A tryptophan juts from a helix of this target, a bacterial RelE/ParE family toxin from a type II toxin-antitoxin system. A phenylalanine lies one turn away, with glutamates nearby. The binder is a nanobody of 124 residues. Every structure and outcome here is a computed prediction, untested by experiment.

Target sequence: MSSYQFTPQAVEDLFEIWSYIAADDLDAADRVEEAIHTACGFLSDTPLAGRIREDLTALPLRFWIVQPYRNYWIAYHPEKKPLHVIRIIHAARNIPNILR

Starting nanobody: QVQLQESGGGLVQAGGSLRLSCAASGRTISDLNMGWFRQAPGKEREFVAAVLLNSGKTYYADSVKGRFTISRDNAKNTVFLQMNSLKPEDTAVYYCAGMDYDYSGGVFRLTFYWGKGTQVTVSS

Predicted starting complex, target first:
Amino acid sequence: MSSYQFTPQAVEDLFEIWSYIAADDLDAADRVEEAIHTACGFLSDTPLAGRIREDLTALPLRFWIVQPYRNYWIAYHPEKKPLHVIRIIHAARNIPNILR
Amino acid sequence: QVQLQESGGGLVQAGGSLRLSCAASGRTISDLNMGWFRQAPGKEREFVAAVLLNSGKTYYADSVKGRFTISRDNAKNTVFLQMNSLKPEDTAVYYCAGMDYDYSGGVFRLTFYWGKGTQVTVSS
Repeated sequence: MSSYQFTPQAVEDLFEIWSYIAADDLDAADRVEEAIHTACGFLSDTPLAGRIREDLTALPLRFWIVQPYRNYWIAYHPEKKPLHVIRIIHAARNIPNILR
Repeated sequence: QVQLQESGGGLVQAGGSLRLSCAASGRTISDLNMGWFRQAPGKEREFVAAVLLNSGKTYYADSVKGRFTISRDNAKNTVFLQMNSLKPEDTAVYYCAGMDYDYSGGVFRLTFYWGKGTQVTVSS
């Protein structure tokens, strides 16, 4: 059993990010996907590490900035087991609209 | 496990069109993000197009935008790539890909299911 799982929308978010990058650089797309995966593993062990952002959503979500690709944020539900990754978001997007 | 089989490749003159098909078996494509990749001799495999499972959104490599169209028919368990205005640089083996998050050995990873490929050759 995996220590985290993606919602269907989070799977699609990851695919959208990967496909966007892959259109120009397939190796870079793979590296970003790997970093997101690594971050999700970390969050499954340390679910309170992410930040609450009441300015972005009233939902009970935490946010984690992916390293070293700081333009990618993971929105996740910290109390679910396995950890529920709700969205994977590029920081330039309107995050409140994405999470409604 | 899914098996993917491409068809529709061949020899075509520049400016021509081809429609590739990718028939899936063993699993329904309604559970997968689907895409097309290509590999020319001596080059790295490159992304061509993808169609996302839930939204139906499509993505294209810059080199094929406006000329290629990906679509899926879930009832036929088949993905298509319509290729118009073909150029000699489109010559490659084209691979259909299914893409899923799979659990293997305690690791949750993006897994690719590859077809066997179909040759497209565009002559000048």

Residues are numbered sequentially along each chain, not by an antibody scheme. At the start, the nanobody's CDR2 loop lies along the target's Glu12, Phe15 and Glu16, while framework residues Phe37 and Phe47 meet the target's Trp18. CDR3 reaches from the target's N-terminus to its Glu33 and His37. Every edit is to the nanobody.

## Design 1: positions 101 and 110

Problem: How does Tyr101Thr + Leu110Tyr compare with the starting design in predicted affinity?

Solution: It falls short. In CDR3, Tyr101 rests against the target's Phe6, Val11 and Leu14, and Leu110 against its Glu33. The variant has no reliable placement. Threonine may be too small for that hydrophobic patch, though either edit could be responsible.

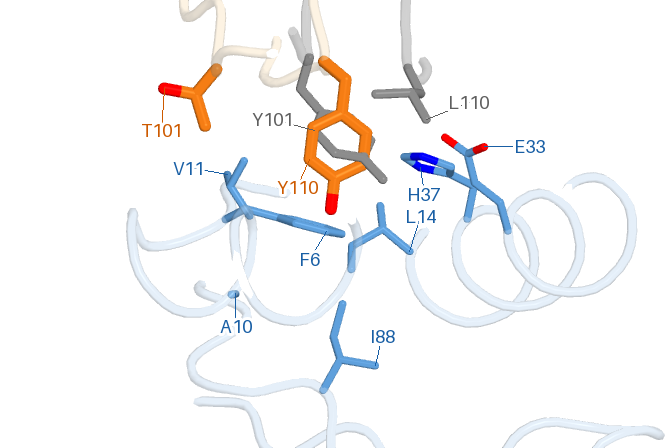
Tyr101Thr + Leu110Tyr near the target's Phe6, Val11, Leu14 and Glu33, with old side chains gray, new ones orange and target residues blue. Throughout, dashed lines are the polar contacts of just the one model drawn; the description keeps to bonds found in a majority of the models.

## Design 2: positions 99 and 108

Problem: Would Met99Phe + Phe108Val be a gain or a loss for predicted binding?

Solution: A loss. In CDR3, Met99 touches the target's Phe15, while Phe108 covers its Ser2, Tyr4 and Phe6 and makes a backbone hydrogen bond to its His37. The edited complex is too uncertain to show which change hurts.

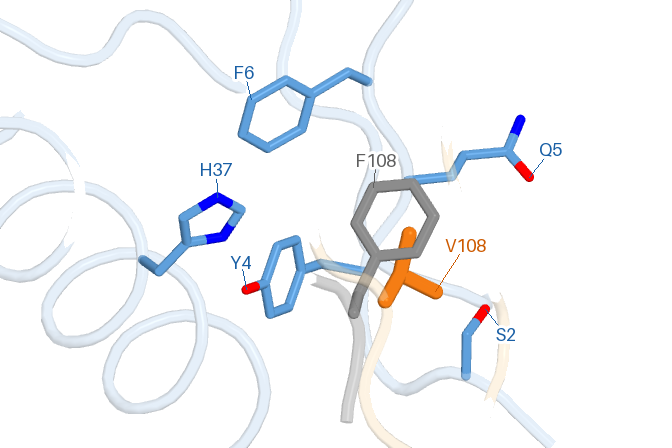
Phe108Val with the target's Ser2, Tyr4, Phe6 and His37.

## Design 3: position 108

Problem: With Phe108Leu, is predicted binding tightened or loosened?

Solution: Tightened, by the look of it. Leucine gives up the target's Ser2 and Tyr4 but keeps Phe6 and the backbone bond to His37. The nanobody's Tyr101 now touches and hydrogen-bonds to the target's Glu33, so a smaller hydrophobic side chain may let CDR3 settle better. This becomes the best design so far.

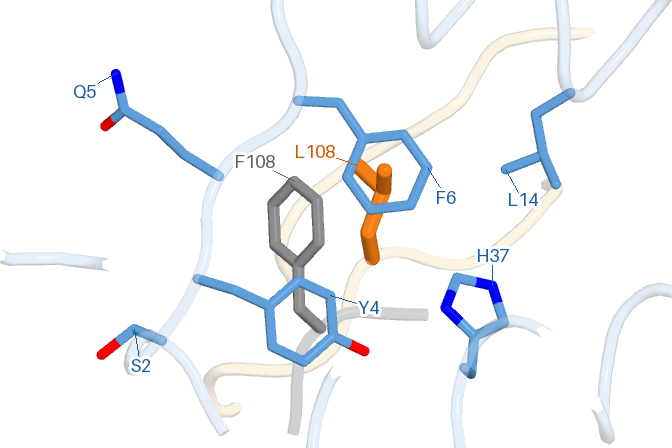
Phe108Leu with the target's Tyr4, Phe6, Leu14 and His37.

## Design 4: position 108 again

Problem: Does predicted binding rise after Leu108Val?

Solution: No, it falls. Valine keeps the target's Phe6 and the backbone bond to His37, and also leans on that histidine. The nanobody's Leu110 gains contact with the target's Glu33, but Tyr101 loses its packing there. Valine is shorter and branches beside the backbone, which may seat the loop less well. Leu108 stays.

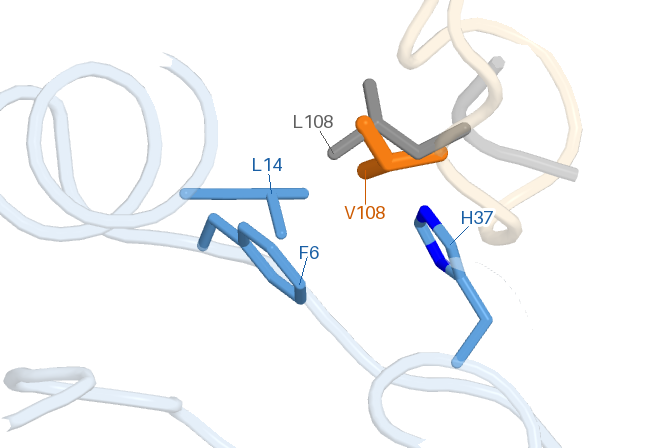
Leu108Val with the target's Phe6, Leu14 and His37.

## Design 5: positions 54 and 59

Problem: Does modelled binding survive Asn54Thr + Tyr59Pro intact?

Solution: No, it weakens sharply. In CDR2, Asn54 hydrogen-bonds to the target's Glu12, while Tyr59 bonds to its Glu16 and lies across Ser19 and Tyr20. No dependable complex emerges after the edits. Proline removes the ring and hydroxyl and could distort the backbone, but it is not tested alone.

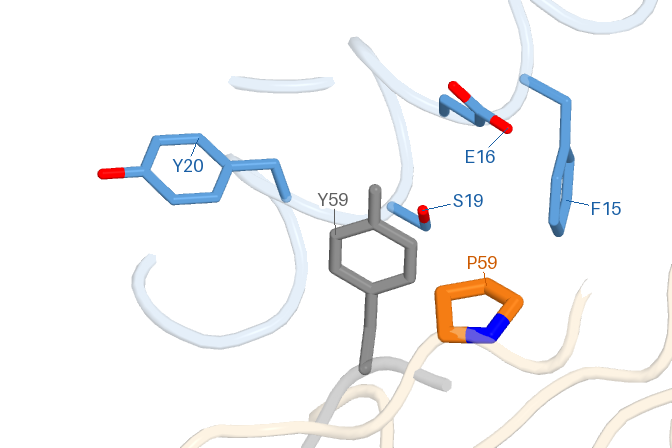
Tyr59Pro with the target's Phe15, Glu16, Ser19 and Tyr20.

## Design 6: positions 106 and 110

Problem: Is Gly106Asn + Leu110Ser expected to bind less or more avidly than the best design so far?

Solution: Much less avidly. Gly106 only grazes the target's Met1 and Ser2, whereas Leu110, in the best design so far, nestles against its Phe15 and Trp18. The variant cannot be placed with confidence. Losing leucine beside those rings is a plausible cause, though the pair leaves that open.

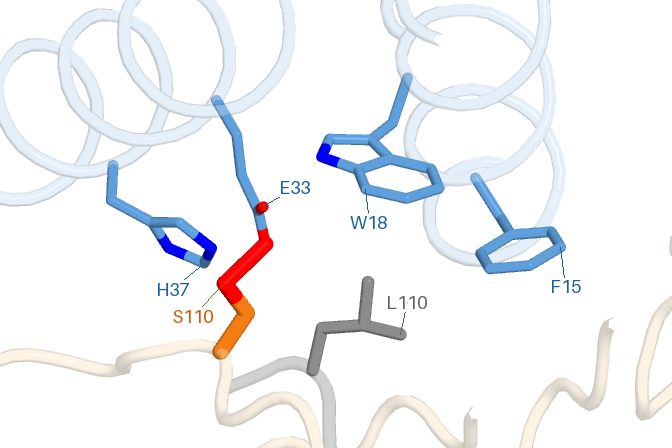
Leu110Ser with the target's Phe15, Trp18, Glu33 and His37.

## Design 7: position 105

Problem: How does Gly105Ser compare with the best design so far in predicted affinity?

Solution: It matches closely. Neither residue makes lasting contact with the target from this CDR3 position, so the added hydroxyl seems to have little to do. Gly105 stays.

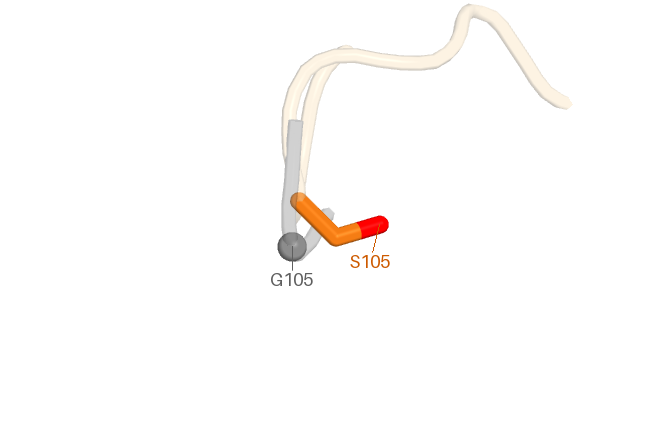
Gly105Ser, with no target residue close enough to draw.

## Design 8: position 52

Problem: Would Leu52Tyr be a gain or a loss for predicted binding?

Solution: A loss. Leu52 in CDR2 sits against the target's Glu12, Phe15 and Glu16. Tyrosine trades Glu12 for Ser19, and the nanobody's Tyr101 gains a hydrogen bond to the backbone of the target's Phe15. The large ring may fit this stretch of helix less snugly, despite the new contacts.

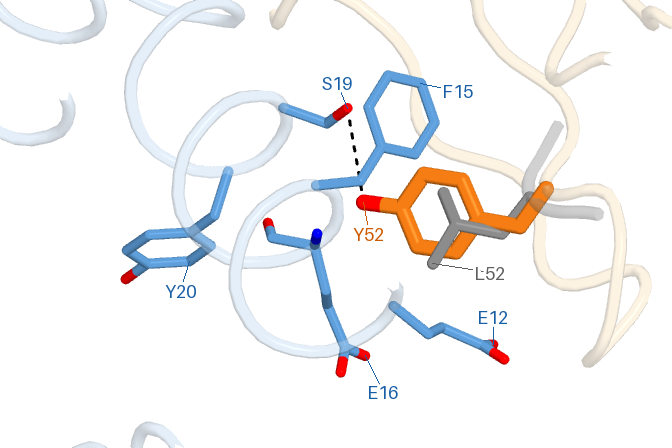
Leu52Tyr with the target's Glu12, Phe15, Glu16 and Ser19.

## Design 9: position 110

Problem: With Leu110Asn, is predicted binding tightened or loosened?

Solution: Greatly loosened, it appears. Leucine's contacts with the target's Phe15 and Trp18 give way to a complex with no trustworthy arrangement. Asparagine is similar in size but polar, so this lone edit suggests that the two rings need a hydrophobic partner.

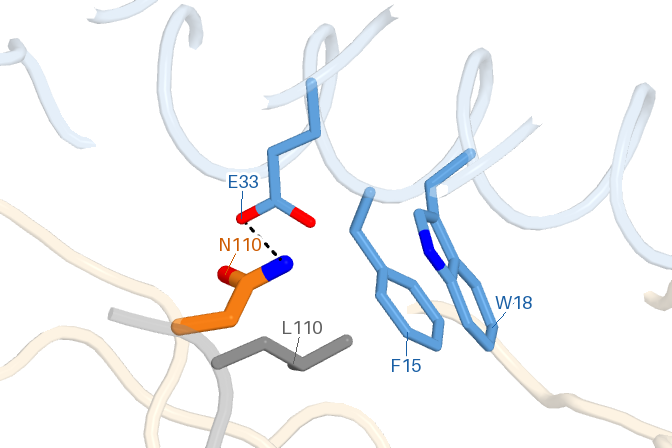
Leu110Asn with the target's Phe15, Trp18 and Glu33.

## Design 10: positions 50 and 54

Problem: Does predicted binding rise after Ala50Phe + Asn54Val?

Solution: No, it falls steeply. Ala50 in CDR2 already touches the target's Phe15, so a ring may not fit, and valine lacks the amide that Asn54 offers the target's Glu12. With no convincing placement for the variant, these explanations cannot be separated.

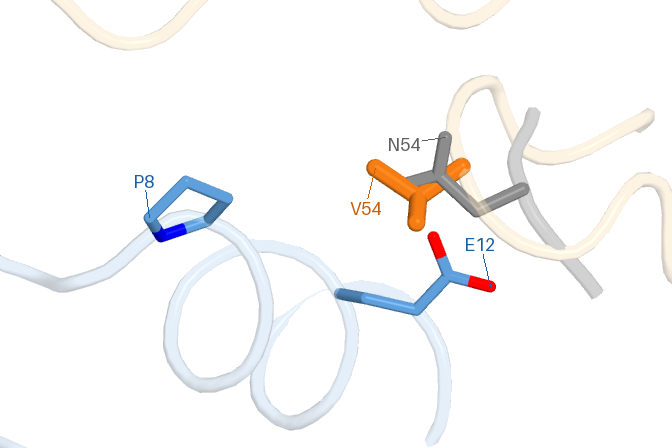
Asn54Val with the target's Pro8 and Glu12.

## Design 11: positions 52 and 54

Problem: Does modelled binding survive Leu52Val + Asn54Asp intact?

Solution: Yes, and it improves. Val52 keeps leucine's contacts with the target's Glu12, Phe15 and Glu16. Asp54 gives up asparagine's hydrogen bonds and puts a negative charge near Glu12, which would normally be unfavorable. The nanobody's Ser55 replaces Tyr59 as hydrogen-bond partner to the target's Glu16. These contacts do not clearly explain the gain, and neither edit can claim it alone. Both carry forward.

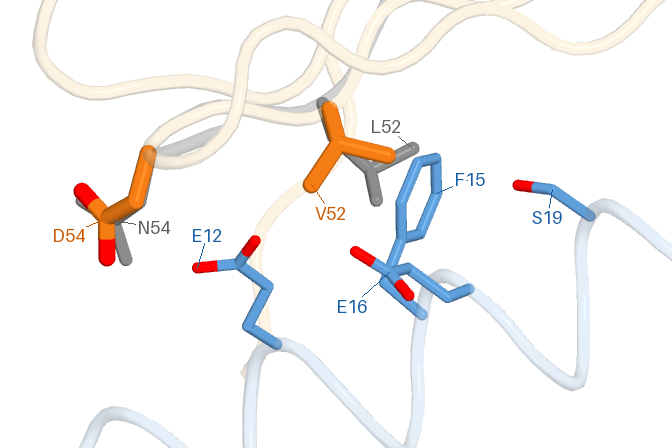
Leu52Val + Asn54Asp with the target's Glu12, Phe15, Glu16 and Ser19.

## Design 12: positions 53 and 100

Problem: Is Leu53Lys + Asp100Glu expected to bind less or more avidly than the best design so far?

Solution: More avidly. Neither position, in CDR2 and CDR3 respectively, holds a contact with the target before or after. Elsewhere, Tyr101 gains a hydrogen bond to the backbone of the target's Leu14, Ser55 loses its backbone bond to the target's Glu12, and framework Glu44 nears the target's like-charged Asp27. The benefit may be indirect, through loop shape. Both edits are kept.

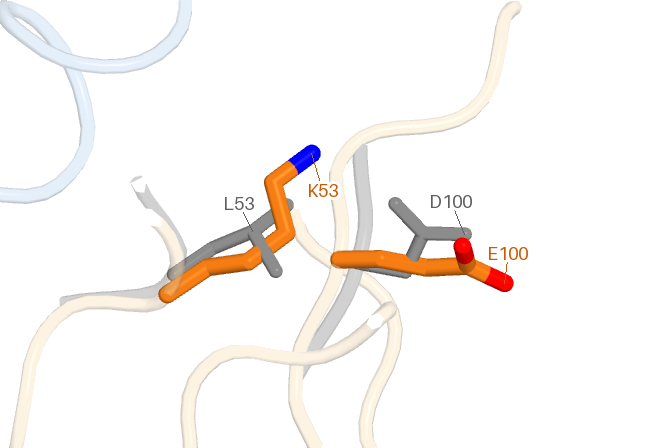
Leu53Lys + Asp100Glu, with no target residue close enough to draw.

## Design 13: positions 33 and 106

Problem: How does Asn33His + Gly106Asn compare with the best design so far in predicted affinity?

Solution: It falls short. His33 in CDR1 touches the target's Phe15, as asparagine does. Asn106 keeps glycine's backbone bond to the target's Ser2, rests against Met1 and Ser2, and hydrogen-bonds to the Met1 backbone. The nanobody's Tyr101 also gains a bond to the Phe15 backbone. These added contacts leave the decline unexplained.

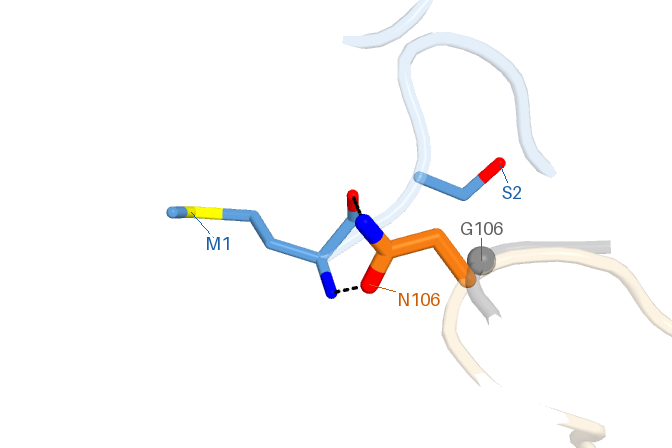
Gly106Asn with the target's Met1 and Ser2.

## Design 14: positions 103 and 110

Problem: Would Tyr103Gln + Leu110Ile be a gain or a loss for predicted binding?

Solution: A loss. Gln103 in CDR3 replaces tyrosine's packing against the target's Ser2 with a hydrogen bond. Ile110 keeps the target's Trp18 but exchanges Phe15 for Glu33. Shape may matter here as well as hydrophobicity, although the glutamine could also be at fault.

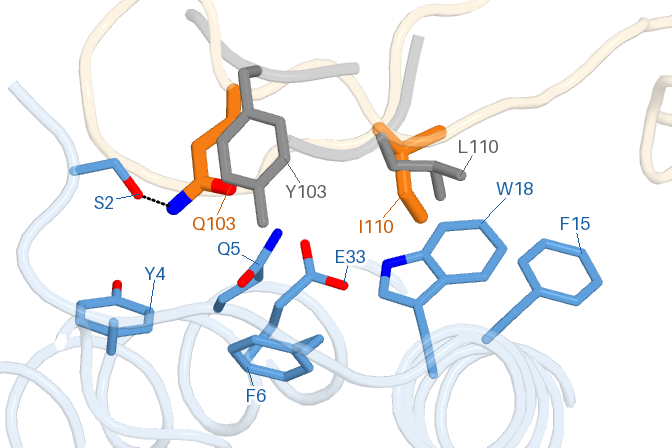
Tyr103Gln + Leu110Ile with the target's Ser2, Phe15, Trp18 and Glu33.

## Design 15: positions 33 and 54

Problem: With Asn33Val + Asp54Arg, is predicted binding tightened or loosened?

Solution: Loosened considerably, by the look of it. Val33 still meets the target's Phe15, and Arg54 reaches its Pro8 and turns the like-charge pairing with Glu12 into a salt bridge. However, the nanobody's Phe47 loses the target's Trp18, and Tyr59 shifts from the target's Tyr20 to Phe15. The salt bridge apparently cannot offset this rearranged packing.

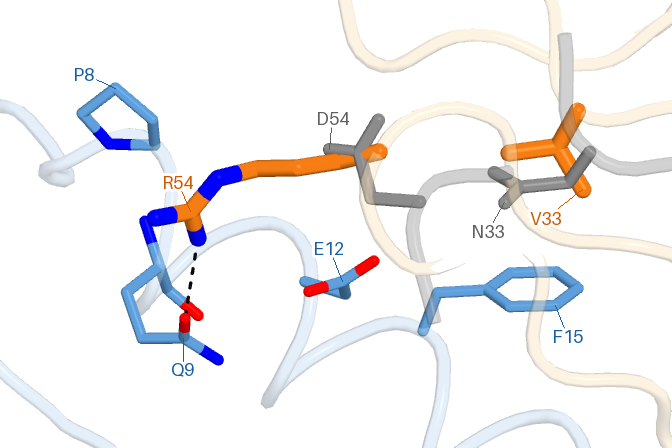
Asn33Val + Asp54Arg with the target's Pro8, Glu12 and Phe15.

## Design 16: position 33

Problem: Does predicted binding rise after Asn33Thr?

Solution: No, it falls a long way. Threonine still touches the target's Phe15, but the nanobody's Phe47 moves from the target's Trp18 to Ser19, and Val52 loses the target's Glu12. Phe47 also leaves Trp18 in the Val33 variant, so branching beside the backbone may shift the whole binder. Unbranched at that point, histidine also appears in a weaker design, hinting that asparagine fits particularly well.

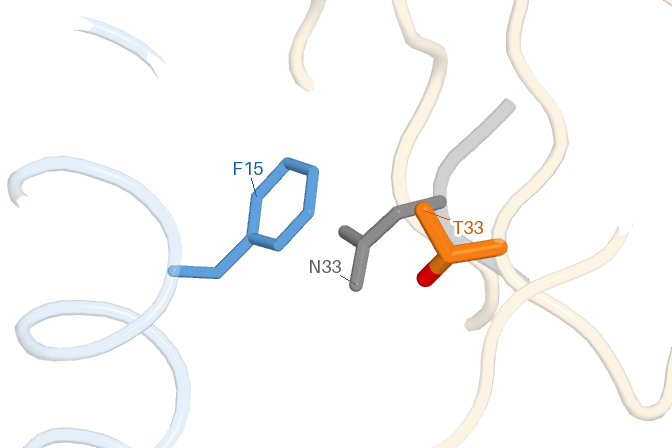
Asn33Thr with the target's Phe15.

## Design 17: positions 59 and 110

Problem: Does modelled binding survive Tyr59Arg + Leu110His intact?

Solution: No, it weakens greatly. Arg59 keeps the target's Ser19 but loses Glu16 and Tyr20. His110 keeps the target's Trp18 but leaves Phe15 to hydrogen-bond with Glu33. The nanobody also loses Tyr101's bond to the target's Leu14 backbone and Arg109's salt bridge to its Glu34. Both edits give up packing, so either may contribute.

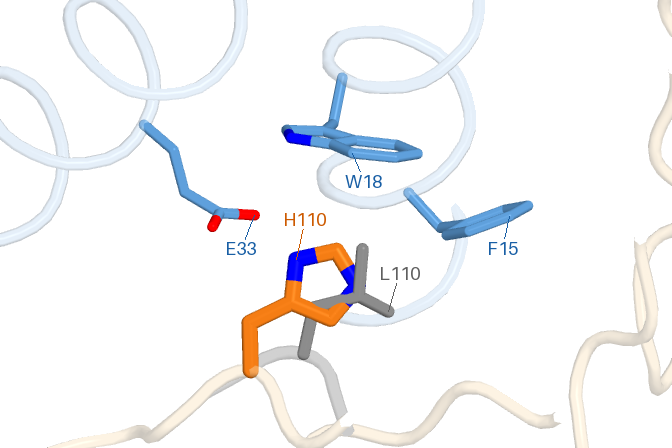
Leu110His with the target's Phe15, Trp18 and Glu33.

## Design 18: position 28

Problem: Is Thr28Ser expected to bind less or more avidly than the best design so far?

Solution: About equally avidly. This CDR1 position makes no consistent contact with the target either way, so removing a methyl group seems to matter little. Thr28 stays.

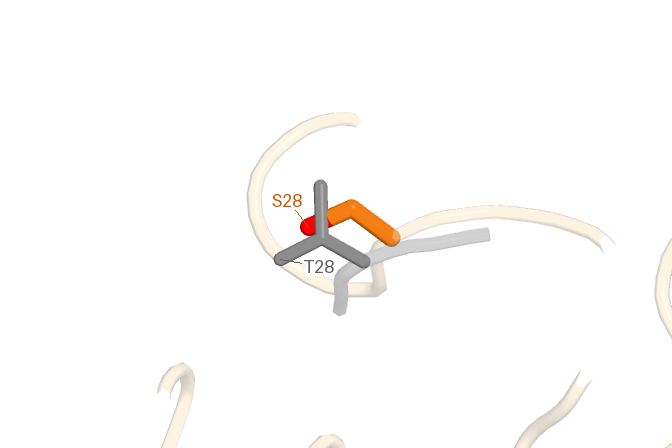
Thr28Ser, with no target residue close enough to draw.

## What this target wants

The overall best is design 12, which carries Leu52Val + Leu53Lys + Asn54Asp + Asp100Glu + Phe108Leu. It is predicted to bind far better than the start, and its interface is modelled with confidence.

Final nanobody: QVQLQESGGGLVQAGGSLRLSCAASGRTISDLNMGWFRQAPGKEREFVAAVVKDSGKTYYADSVKGRFTISRDNAKNTVFLQMNSLKPEDTAVYYCAGMEYDYSGGVLRLTFYWGKGTQVTVSS

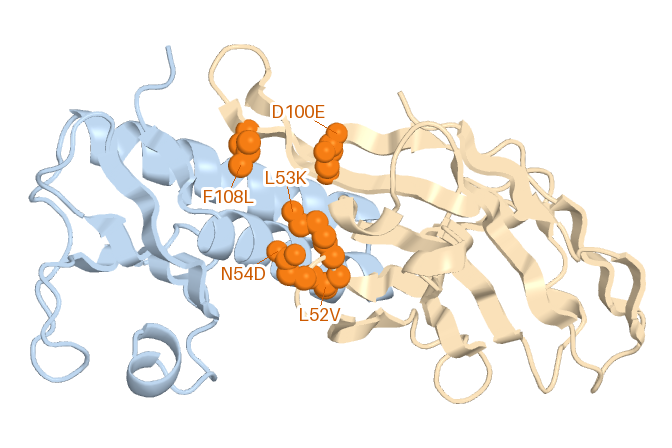
The final complex, with the target pale blue, the nanobody pale orange and side chains that differ from the start as orange spheres.

The predictions favor close, largely hydrophobic packing around the target's Phe15 and Trp18. The nanobody's Leu110 bridges both rings. Its Asn33, Ala50, Val52 and Met99 surround Phe15, while its Phe37, Phe47 and Phe112 meet Trp18. Single edits support leucine at 110, asparagine at 33 and a compact aliphatic side chain at 52.

Farther out, they favor leucine over phenylalanine or valine at 108, against the target's Phe6. The best design also keeps Tyr59 along the helix, Tyr101 for both packing and hydrogen bonds, and Arg109 paired with the target's Glu34, though no single edit tests these. Asp54, Lys53 and Glu100 are supported only as members of their pairs.

The predictions argue against polar residues at 110, a large ring at 52 and threonine or valine at 33. Above all, they discourage trading packing around the target's two central rings for an extra hydrogen bond or salt bridge.